Biochemist: The target is a putative 3-oxoacyl-[acyl-carrier-protein] reductase from Mesangiospermae: MAKQVSDHLEPWRDLPDKVVMVTCASSGLGRDFCLDLAKAGCRIVASALHVDRLQSVCDEINHLSTAPPQPRAVTVELDVSADGSAIQKSVQKAWDAFGRIDALINNAGVRGPR

The starting antibody Fv, with its heavy chain (HC) and light chain (LC) each numbered sequentially, is: VH: QVQLQESGPGLVKPSETLSLTCTVSGFSISYAQLHWVRQAPGKGLEWLGIIYQGGYTAYNTPFTSRLTISVDTSKNQFSLKLSSVTAADTAVYYCARGFMYYFAHWGQGTLVTVSS VL: EIVLTQSPDFQSVTPKEKVTITCRASQSVGNYLHWYQQKPDQSPKLLIKHASTLESGIPSRFSGSGSGTDFTLTINSLEAEDAATYYCQQLYTTPATFGQGTKLEIK

Co-folded model of the target and the binder:
């Protein structure tokens, strides 16, 4: 289940420059989280098993602003079903990008009705 | 342990291209923010530019026409090329790893002199 | 471009005394102002990040304060090894910029 962050954070004072890691970020809901948080000033670590679709999301986020500092988003491969050693390595790559992770939105398994 | 180390020629002739390489260890270069900063002798620090994931770059305004920063992930290296150099480009050149708005780790620096 | 102006340019100080260095930004950088120490023939070393956060391994006699446009680096009880040039820096807006530096000497 994805964690909702918007209802519990002070507008603009708490979100700008927060580093948020989003799992399953290439999906429609995960993509929407990434875009909404980026527009609020967050930096995004977009993660999924299949990273080739993540680049599109990160390119869109990095294109949102010509104002530095860049980057606003990076991609990390993450298999949420992998063993703890593989997951720890993926989290370390996320830390390598910004030197912090402030929140995790776990979007695994979240789907809307059809 | 995080390390960055600059390498390249210490002497470059005017009008030629200054070329430097930074070799890194202790972190994944593919996910890092990688910067070049220089310091003319007896002067302050001047930011040159950044490269990050996907090959994206941003350069300080005076250098946009002369500066190229690139990365070779297979060698754990990123590079600087500054074309059409003059004596004003004489400086110690540093590579640095950036985090949120600051430079956490620096190379030792390498002096490049532009002289006939 | 955000101009950072440090004060003083130079200060000669006695060991054990308190030293204060200021940095003024030409426009607000929030709390994204950072401090570096540079000794002769060495690379800069990060001391303080995000105005007031001490970097790991830096002695607790160093501290930072301020927000917006006015920032201060404080050295409580100066040590001889603290003789160096100190720089403030921002990358809140590109280009990254540094203050002109403050050189501290020990009497």
């Amino acid at each position: 289940m994805a964690k909702q962050v918007s209802d519990h954070l002070e507008p603009w004072r708490d979100l700008p420059d927060k580093v948020v890691m989003v799992t399953c970020a290439s999906s429609g809901l995960g993509r929407d989280f990434c875009l909404d948080l980026a527009k609020a000033g967050c930096r995004i670590v977009a993660s999924a098993l299949h990273v080739d679709r993540l680049q599109s999301v990160c390119d869109e986020i990095n294109h949102l602003s010509t104002a530095p500092p860049q980057p606003r988003a990076v991609t990390v491969e993450l298999d949420v079903s992998a063993d703890g050693s593989a997951i720890q390595k993926s989290v370390q790559k996320a830390w390598d990008a910004f030197g912090r992770i402030d929140a995790l939105i776990n979007n695994a398994g979240v789907r809307g009705p059809r | 342990q995080v390390q960055l180390q600059e390498s390249g020629p210490g002497l470059v002739k005017p009008s030629e291209t200054l070329s430097l390489t930074c070799t890194v260890s202790g972190f994944s270069i593919s996910y890092a923010q990688l910067h070049w900063v220089r310091q003319a002798p007896g002067k302050g620090l001047e930011w040159l530019g950044i490269i990050y994931q996907g090959g994206y770059t941003a350069y300080n305004t005076p250098f946009t026409s002369r500066l190229t920063i690139s990365v070779d992930t297979s060698k754990n290296q990123f590079s600087l090329k500054l074309s059409s150099v003059t004596a004003a480009d004489t400086a110690v050149y540093y590579c640095a790893r950036g985090f949120m708005y600051y430079f956490a780790h620096w190379g030792q620096g390498t002096l490049v002199t532009v002289s006939s | 471009e955000i101009v950072l102006t440090q004060s003083p340019d130079f200060q000669s100080v006695t060991p054990k005394e308190k030293v204060t260095i200021t940095c003024r930004a030409s426009q607000s950088v929030g709390n994204y102002l950072h401090w570096y120490q540079q000794k002769p023939d060495q690379s800069p070393k990060l001391l303080i990040k995000h105005a007031s956060t001490l970097e790991s391994g830096i002695p607790s006699r160093f501290s930072g304060s301020g927000s917006g446009t006015d920032f201060t680096l404080t050295i409580n009880s100066l040590e001889a090894e603290d003789a160096a040039t100190y720089y403030c820096q921002q990358l809140y807006t590109t280009p990254a910029t540094f203050g002109q530096g403050t050189k501290l000497e020990i009497k």

Structural biologist: Every structure and change in binding we discuss is predicted rather than measured.

Biochemist: If we swap in HC S28Y, does the antibody hold onto the target any differently?

Structural biologist: Yes, it is predicted to hold on better. In CDR-H1, serine offers only a backbone hydrogen bond to target D96. Tyrosine keeps that bond and lays its ring against Q92 and K93 on a target helix, which probably explains the gain. We carry it forward.

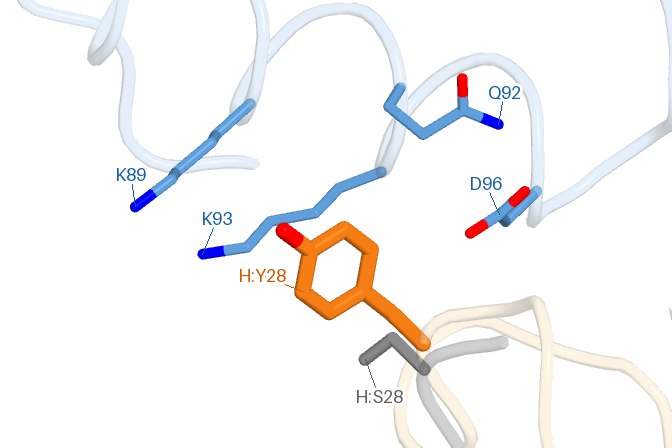
HC S28Y, with the old side chain in gray, the new one in orange, and target K89, Q92, K93 and D96 in blue. Here and below, any dashes link polar atoms that lie close in one sampled model; the text counts only contacts that most of the models share.

Biochemist: How would you categorise HC Q33A: affinity-enhancing, reducing or neutral?

Structural biologist: Affinity-reducing, by prediction. This CDR-H1 glutamine rests against target P71 and hydrogen-bonds to the backbone of target A97. Alanine, short and without a polar group, makes no lasting contact. We keep glutamine.

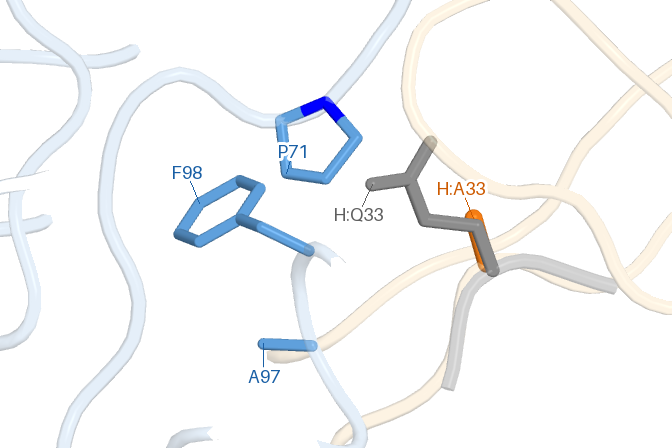
HC Q33A beside target P71, A97 and F98.

Biochemist: Is HC A58Y a gain-of-affinity substitution?

Structural biologist: No, computed affinity is about the same. Tyrosine reaches from CDR-H2 to target P69, which alanine does not. However, HC Y101 loses its own contact with that proline amid other shifts, so the changes may cancel out. Alanine stays.

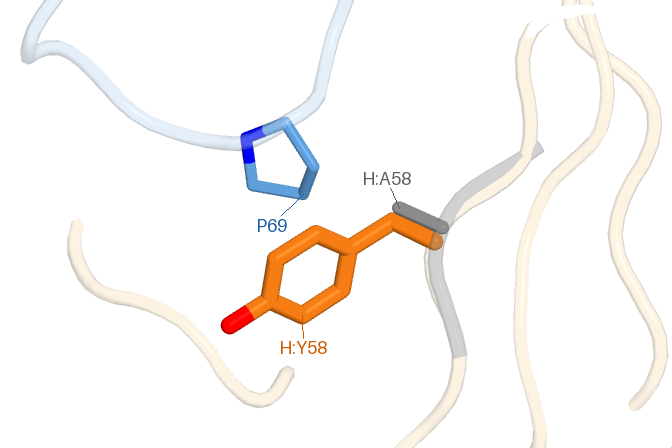
HC A58Y with target P69.

Biochemist: Which direction does binding move with LC Y32R/Y92N?

Structural biologist: Upward, in the prediction. In CDR-L1, arginine replaces tyrosine's hydrogen bond and packing at target D17 with a salt bridge, though it also sits near the positive charge of target R43. LC position 92, in CDR-L3, only grazes the target with either residue. The salt bridge is a plausible cause, but the substitutions arrive together, so neither gets sole credit. Both join the best design so far.

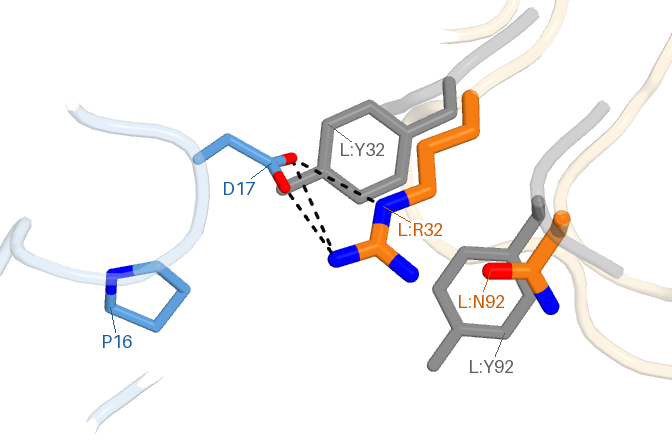
LC Y32R/Y92N with target P16 and D17.

Biochemist: Is HC Y28F/Y56K bad news for binding?

Structural biologist: Yes, modelled binding suffers. Phenylalanine preserves the contacts of HC Y28 and adds target K89. In CDR-H2, lysine gives up tyrosine's hydrogen bond to target D59 and finds no stable partner, despite their opposite charges. HC Q53 also loses a hydrogen bond to target T75. That casts suspicion on the lysine without isolating it, and we take neither substitution.

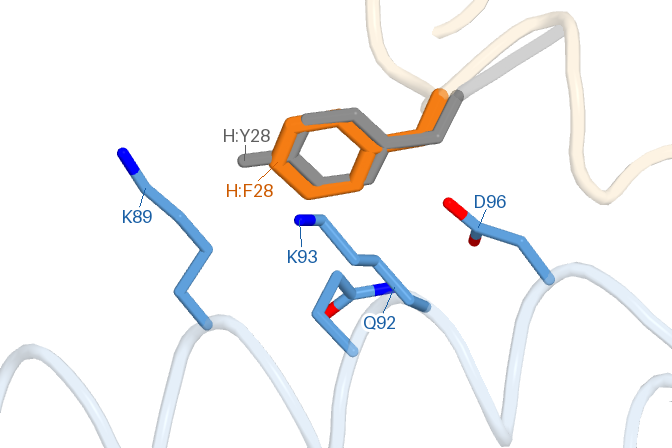
HC Y28F with target K89, Q92, K93 and D96.

Biochemist: How does HC Q53L look for binding?

Structural biologist: Poor; binding is expected to deteriorate. This CDR-H2 glutamine lies against V74 on a target strand and hydrogen-bonds to both the backbone and side chain of target T75. Leucine touches target P71 and V74 but can form neither bond, and HC Q33 loses its contacts too. The strand seems to need a polar partner, so glutamine remains.

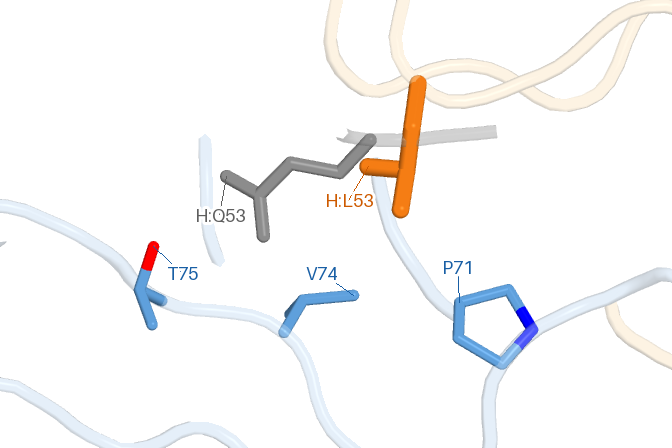
HC Q53L near target P71, V74 and T75.

Biochemist: Does the HC F99L variant hold the target any differently?

Structural biologist: Yes, its predicted hold is better. Both side chains sit in CDR-H3 against target F98 and G99, so the direct contacts don't explain the gain. Nearby, HC Y52 gains a hydrogen bond to target Q70, LC R32 meets target P68, and HC Y101 trades target D17 and Q70 for P69. Perhaps the smaller leucine lets its neighbours settle more comfortably. This becomes the best design so far.

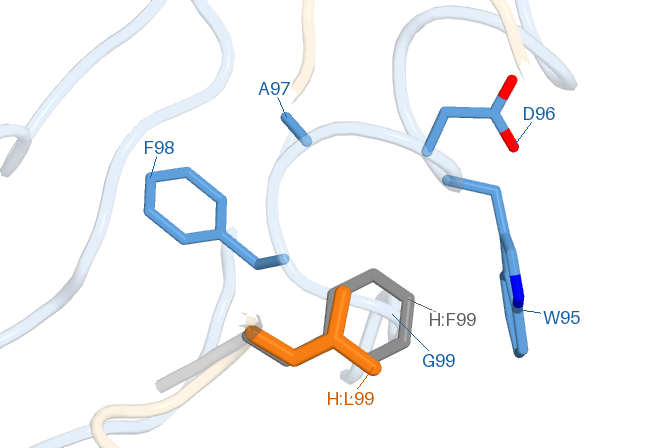
HC F99L alongside target W95, D96, A97, F98 and G99.

Biochemist: Which category does LC R32V fall into: enhancing, reducing or neutral?

Structural biologist: It is computed to be affinity-reducing. Arginine pairs with target D17 and leans on target P68, whereas the short, uncharged valine makes no persistent contact. HC Y52 also lets go of target Q70. This supports a role for arginine, although it doesn't separate the two earlier light-chain substitutions. We retain LC R32.

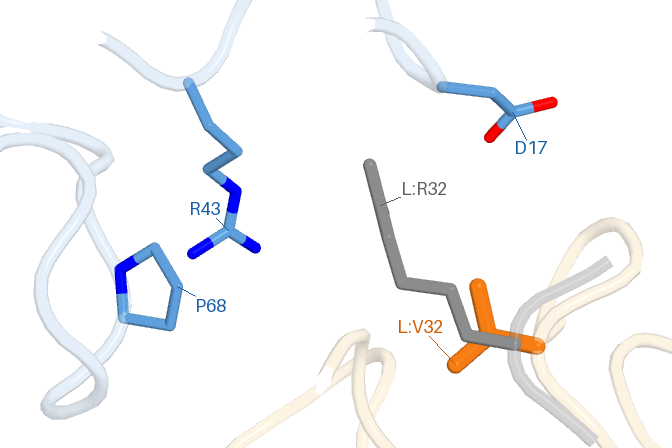
LC R32V with target D17, R43 and P68.

Biochemist: Does HC Y31A bring a gain in affinity?

Structural biologist: No, it sharply reduces predicted affinity. This CDR-H1 tyrosine spans V76 on a target strand and K93 on a target helix. Alanine touches target V74 and A97 instead, and the hydrogen bonds from HC Q33 and HC Y52 disappear. A methyl group apparently cannot fill the space the ring occupies, so tyrosine stays.

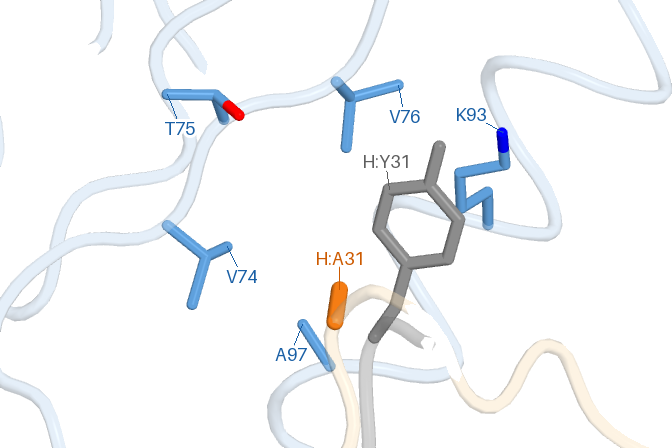
HC Y31A among target V74, T75, V76, K93 and A97.

Biochemist: Which way does binding go with LC T93S?

Structural biologist: Nowhere much; the prediction stays flat. Threonine in CDR-L3 only brushes target A67 and P69, and serine just brushes P69. The missing methyl group probably has little to do at this edge of the interface. We leave threonine in place.

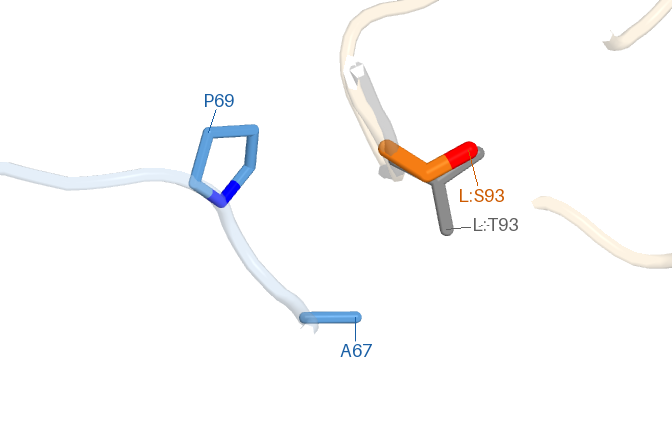
LC T93S beside target A67 and P69.

Biochemist: Is HC Q33Y/M100E bad news for binding?

Structural biologist: Yes, predicted binding suffers greatly. The variant cannot be placed reliably on the target, so its new contacts are unknown. Beforehand, HC M100 in CDR-H3 nestles among target D17, V19, R43, F98 and R100, while HC Q33 bonds to the backbone of target A97. Burying a charge beside target V19 and F98 could be costly, and so could replacing glutamine with a bulky ring. We can't apportion the blame, and keep neither.

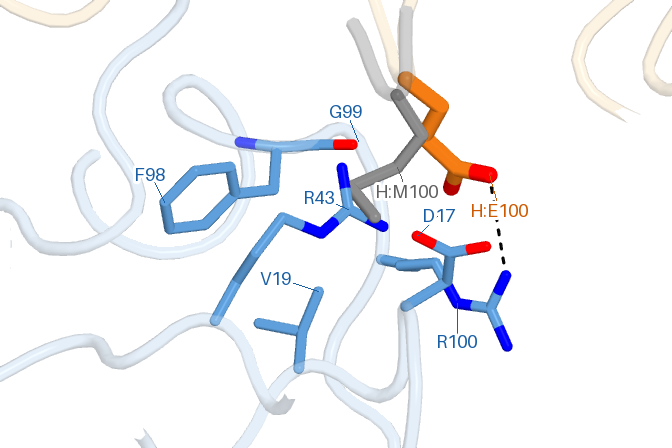
HC M100E with target D17, V19, R43, F98, G99 and R100.

Biochemist: What is the outlook for HC Y28D?

Structural biologist: Very poor; modelled binding falls steeply. The backbone hydrogen bond to target D96 survives, but the ring's packing against target Q92 and K93 is gone. Aspartate also brings negative charge near target D96, which may add repulsion. Like serine, it seems too small to cover this helix surface. Tyrosine is retained.

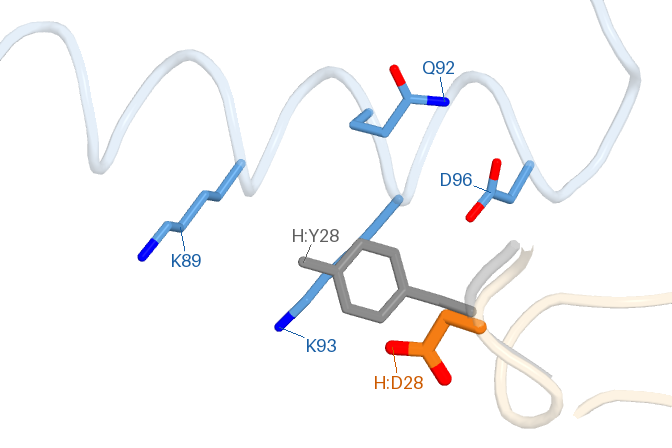
HC Y28D near target K89, Q92, K93 and D96.

Biochemist: With HC Y31Q swapped in, does the antibody's hold change?

Structural biologist: Yes, it is predicted to loosen. Glutamine still reaches target V76 and K93, and adds contact with target A97 and a hydrogen bond to the backbone of target T75. Yet HC Q33 and HC Y52 lose their hydrogen bonds, as they do with alanine here. The ring may help position those neighbours, so we stay with tyrosine.

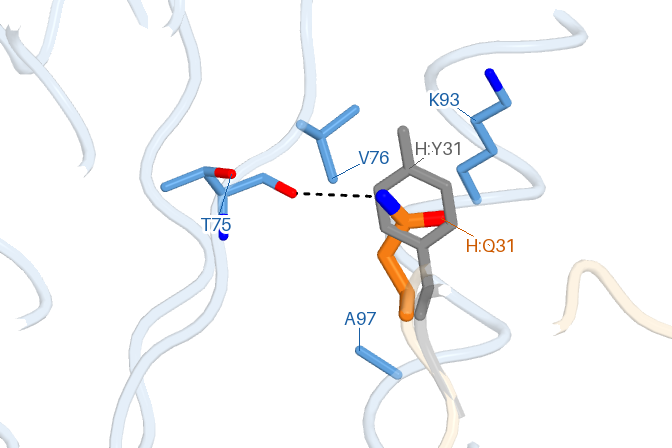
HC Y31Q with target T75, V76, K93 and A97.

Biochemist: Would you class LC T94V as enhancing, reducing or neutral?

Structural biologist: Affinity-neutral, as computed. Valine is similar in shape to this CDR-L3 threonine and turns a glancing touch on target P69 into closer packing. As with HC A58Y, a new contact on that proline brings no clear benefit, and we don't adopt it.

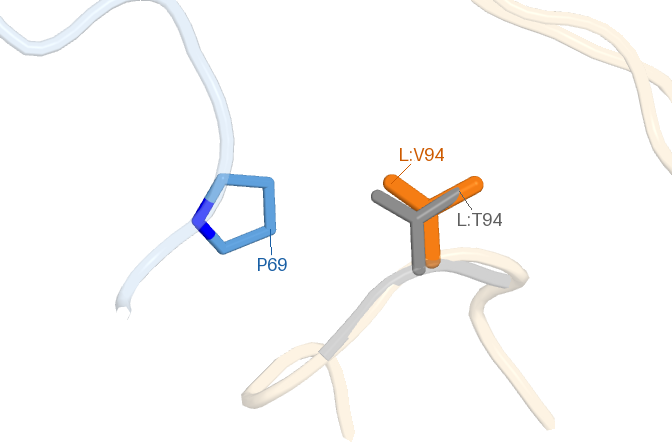
LC T94V next to target P69.

Biochemist: Is LC T93E a gain-of-affinity substitution?

Structural biologist: No, expected affinity is essentially unchanged. Where threonine skims target A67 and P69, glutamate skims only P69 and forms no salt bridge. Together with the serine variant, that suggests a tolerant, peripheral position. Threonine stays.

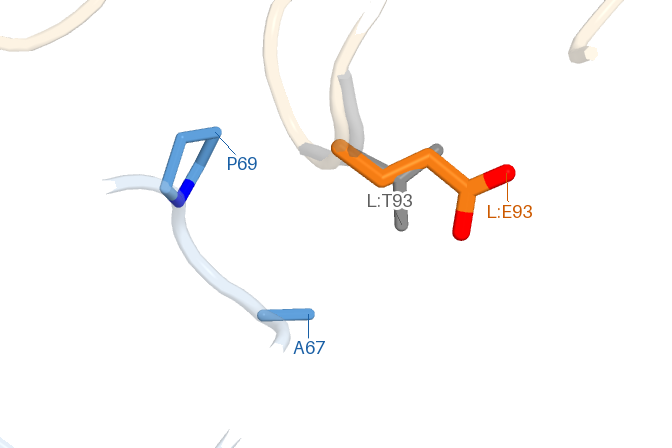
LC T93E with target A67 and P69.

Biochemist: Which design comes out best overall?

Structural biologist: The one combining HC S28Y/F99L with LC Y32R/Y92N. It is predicted to bind far better than the start, and its interface is modelled with confidence. Its sequence is: VH: QVQLQESGPGLVKPSETLSLTCTVSGFYISYAQLHWVRQAPGKGLEWLGIIYQGGYTAYNTPFTSRLTISVDTSKNQFSLKLSSVTAADTAVYYCARGLMYYFAHWGQGTLVTVSS VL: EIVLTQSPDFQSVTPKEKVTITCRASQSVGNRLHWYQQKPDQSPKLLIKHASTLESGIPSRFSGSGSGTDFTLTINSLEAEDAATYYCQQLNTTPATFGQGTKLEIK

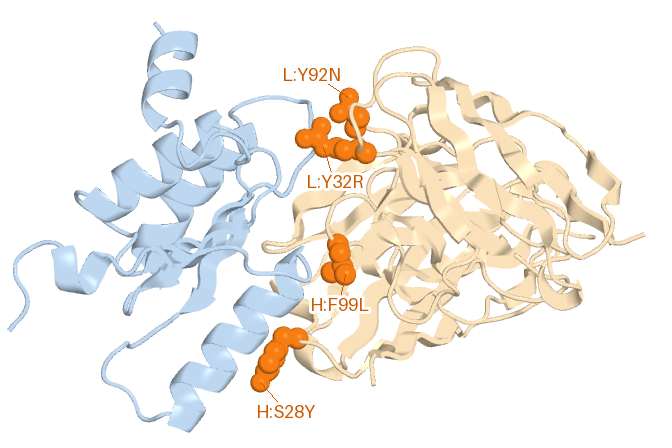
The whole final complex, with the target in pale blue, the antibody in pale orange, and side chains that differ from the start as orange spheres.

Biochemist: So what does this target want from a binder?

Structural biologist: The predictions favor tyrosines at HC 28 and HC 31, covering target Q92, K93 and V76. They favor glutamines at HC 33 and HC 53, where the target offers hydrogen bonds at A97 and T75. In CDR-H3, they prefer leucine to phenylalanine at HC 99, beside a methionine at HC 100 that reaches target V19 and F98. Arginine suits LC 32, opposite target D17. HC R97 likewise pairs with target D96, and HC Y52 and HC Y101 line the target's P68 to P71 loop, although no variant tests those three.

They argue against shrinking or replacing the two CDR-H1 rings with small or non-aromatic residues, and against putting aliphatic side chains where the glutamines or LC R32 make polar bonds. HC Y28F/Y56K and HC Q33Y/M100E are disfavored as pairs. The substitutions at HC 58, LC 93 and LC 94, all around target P69, appear tolerated but offer no clear predicted gain.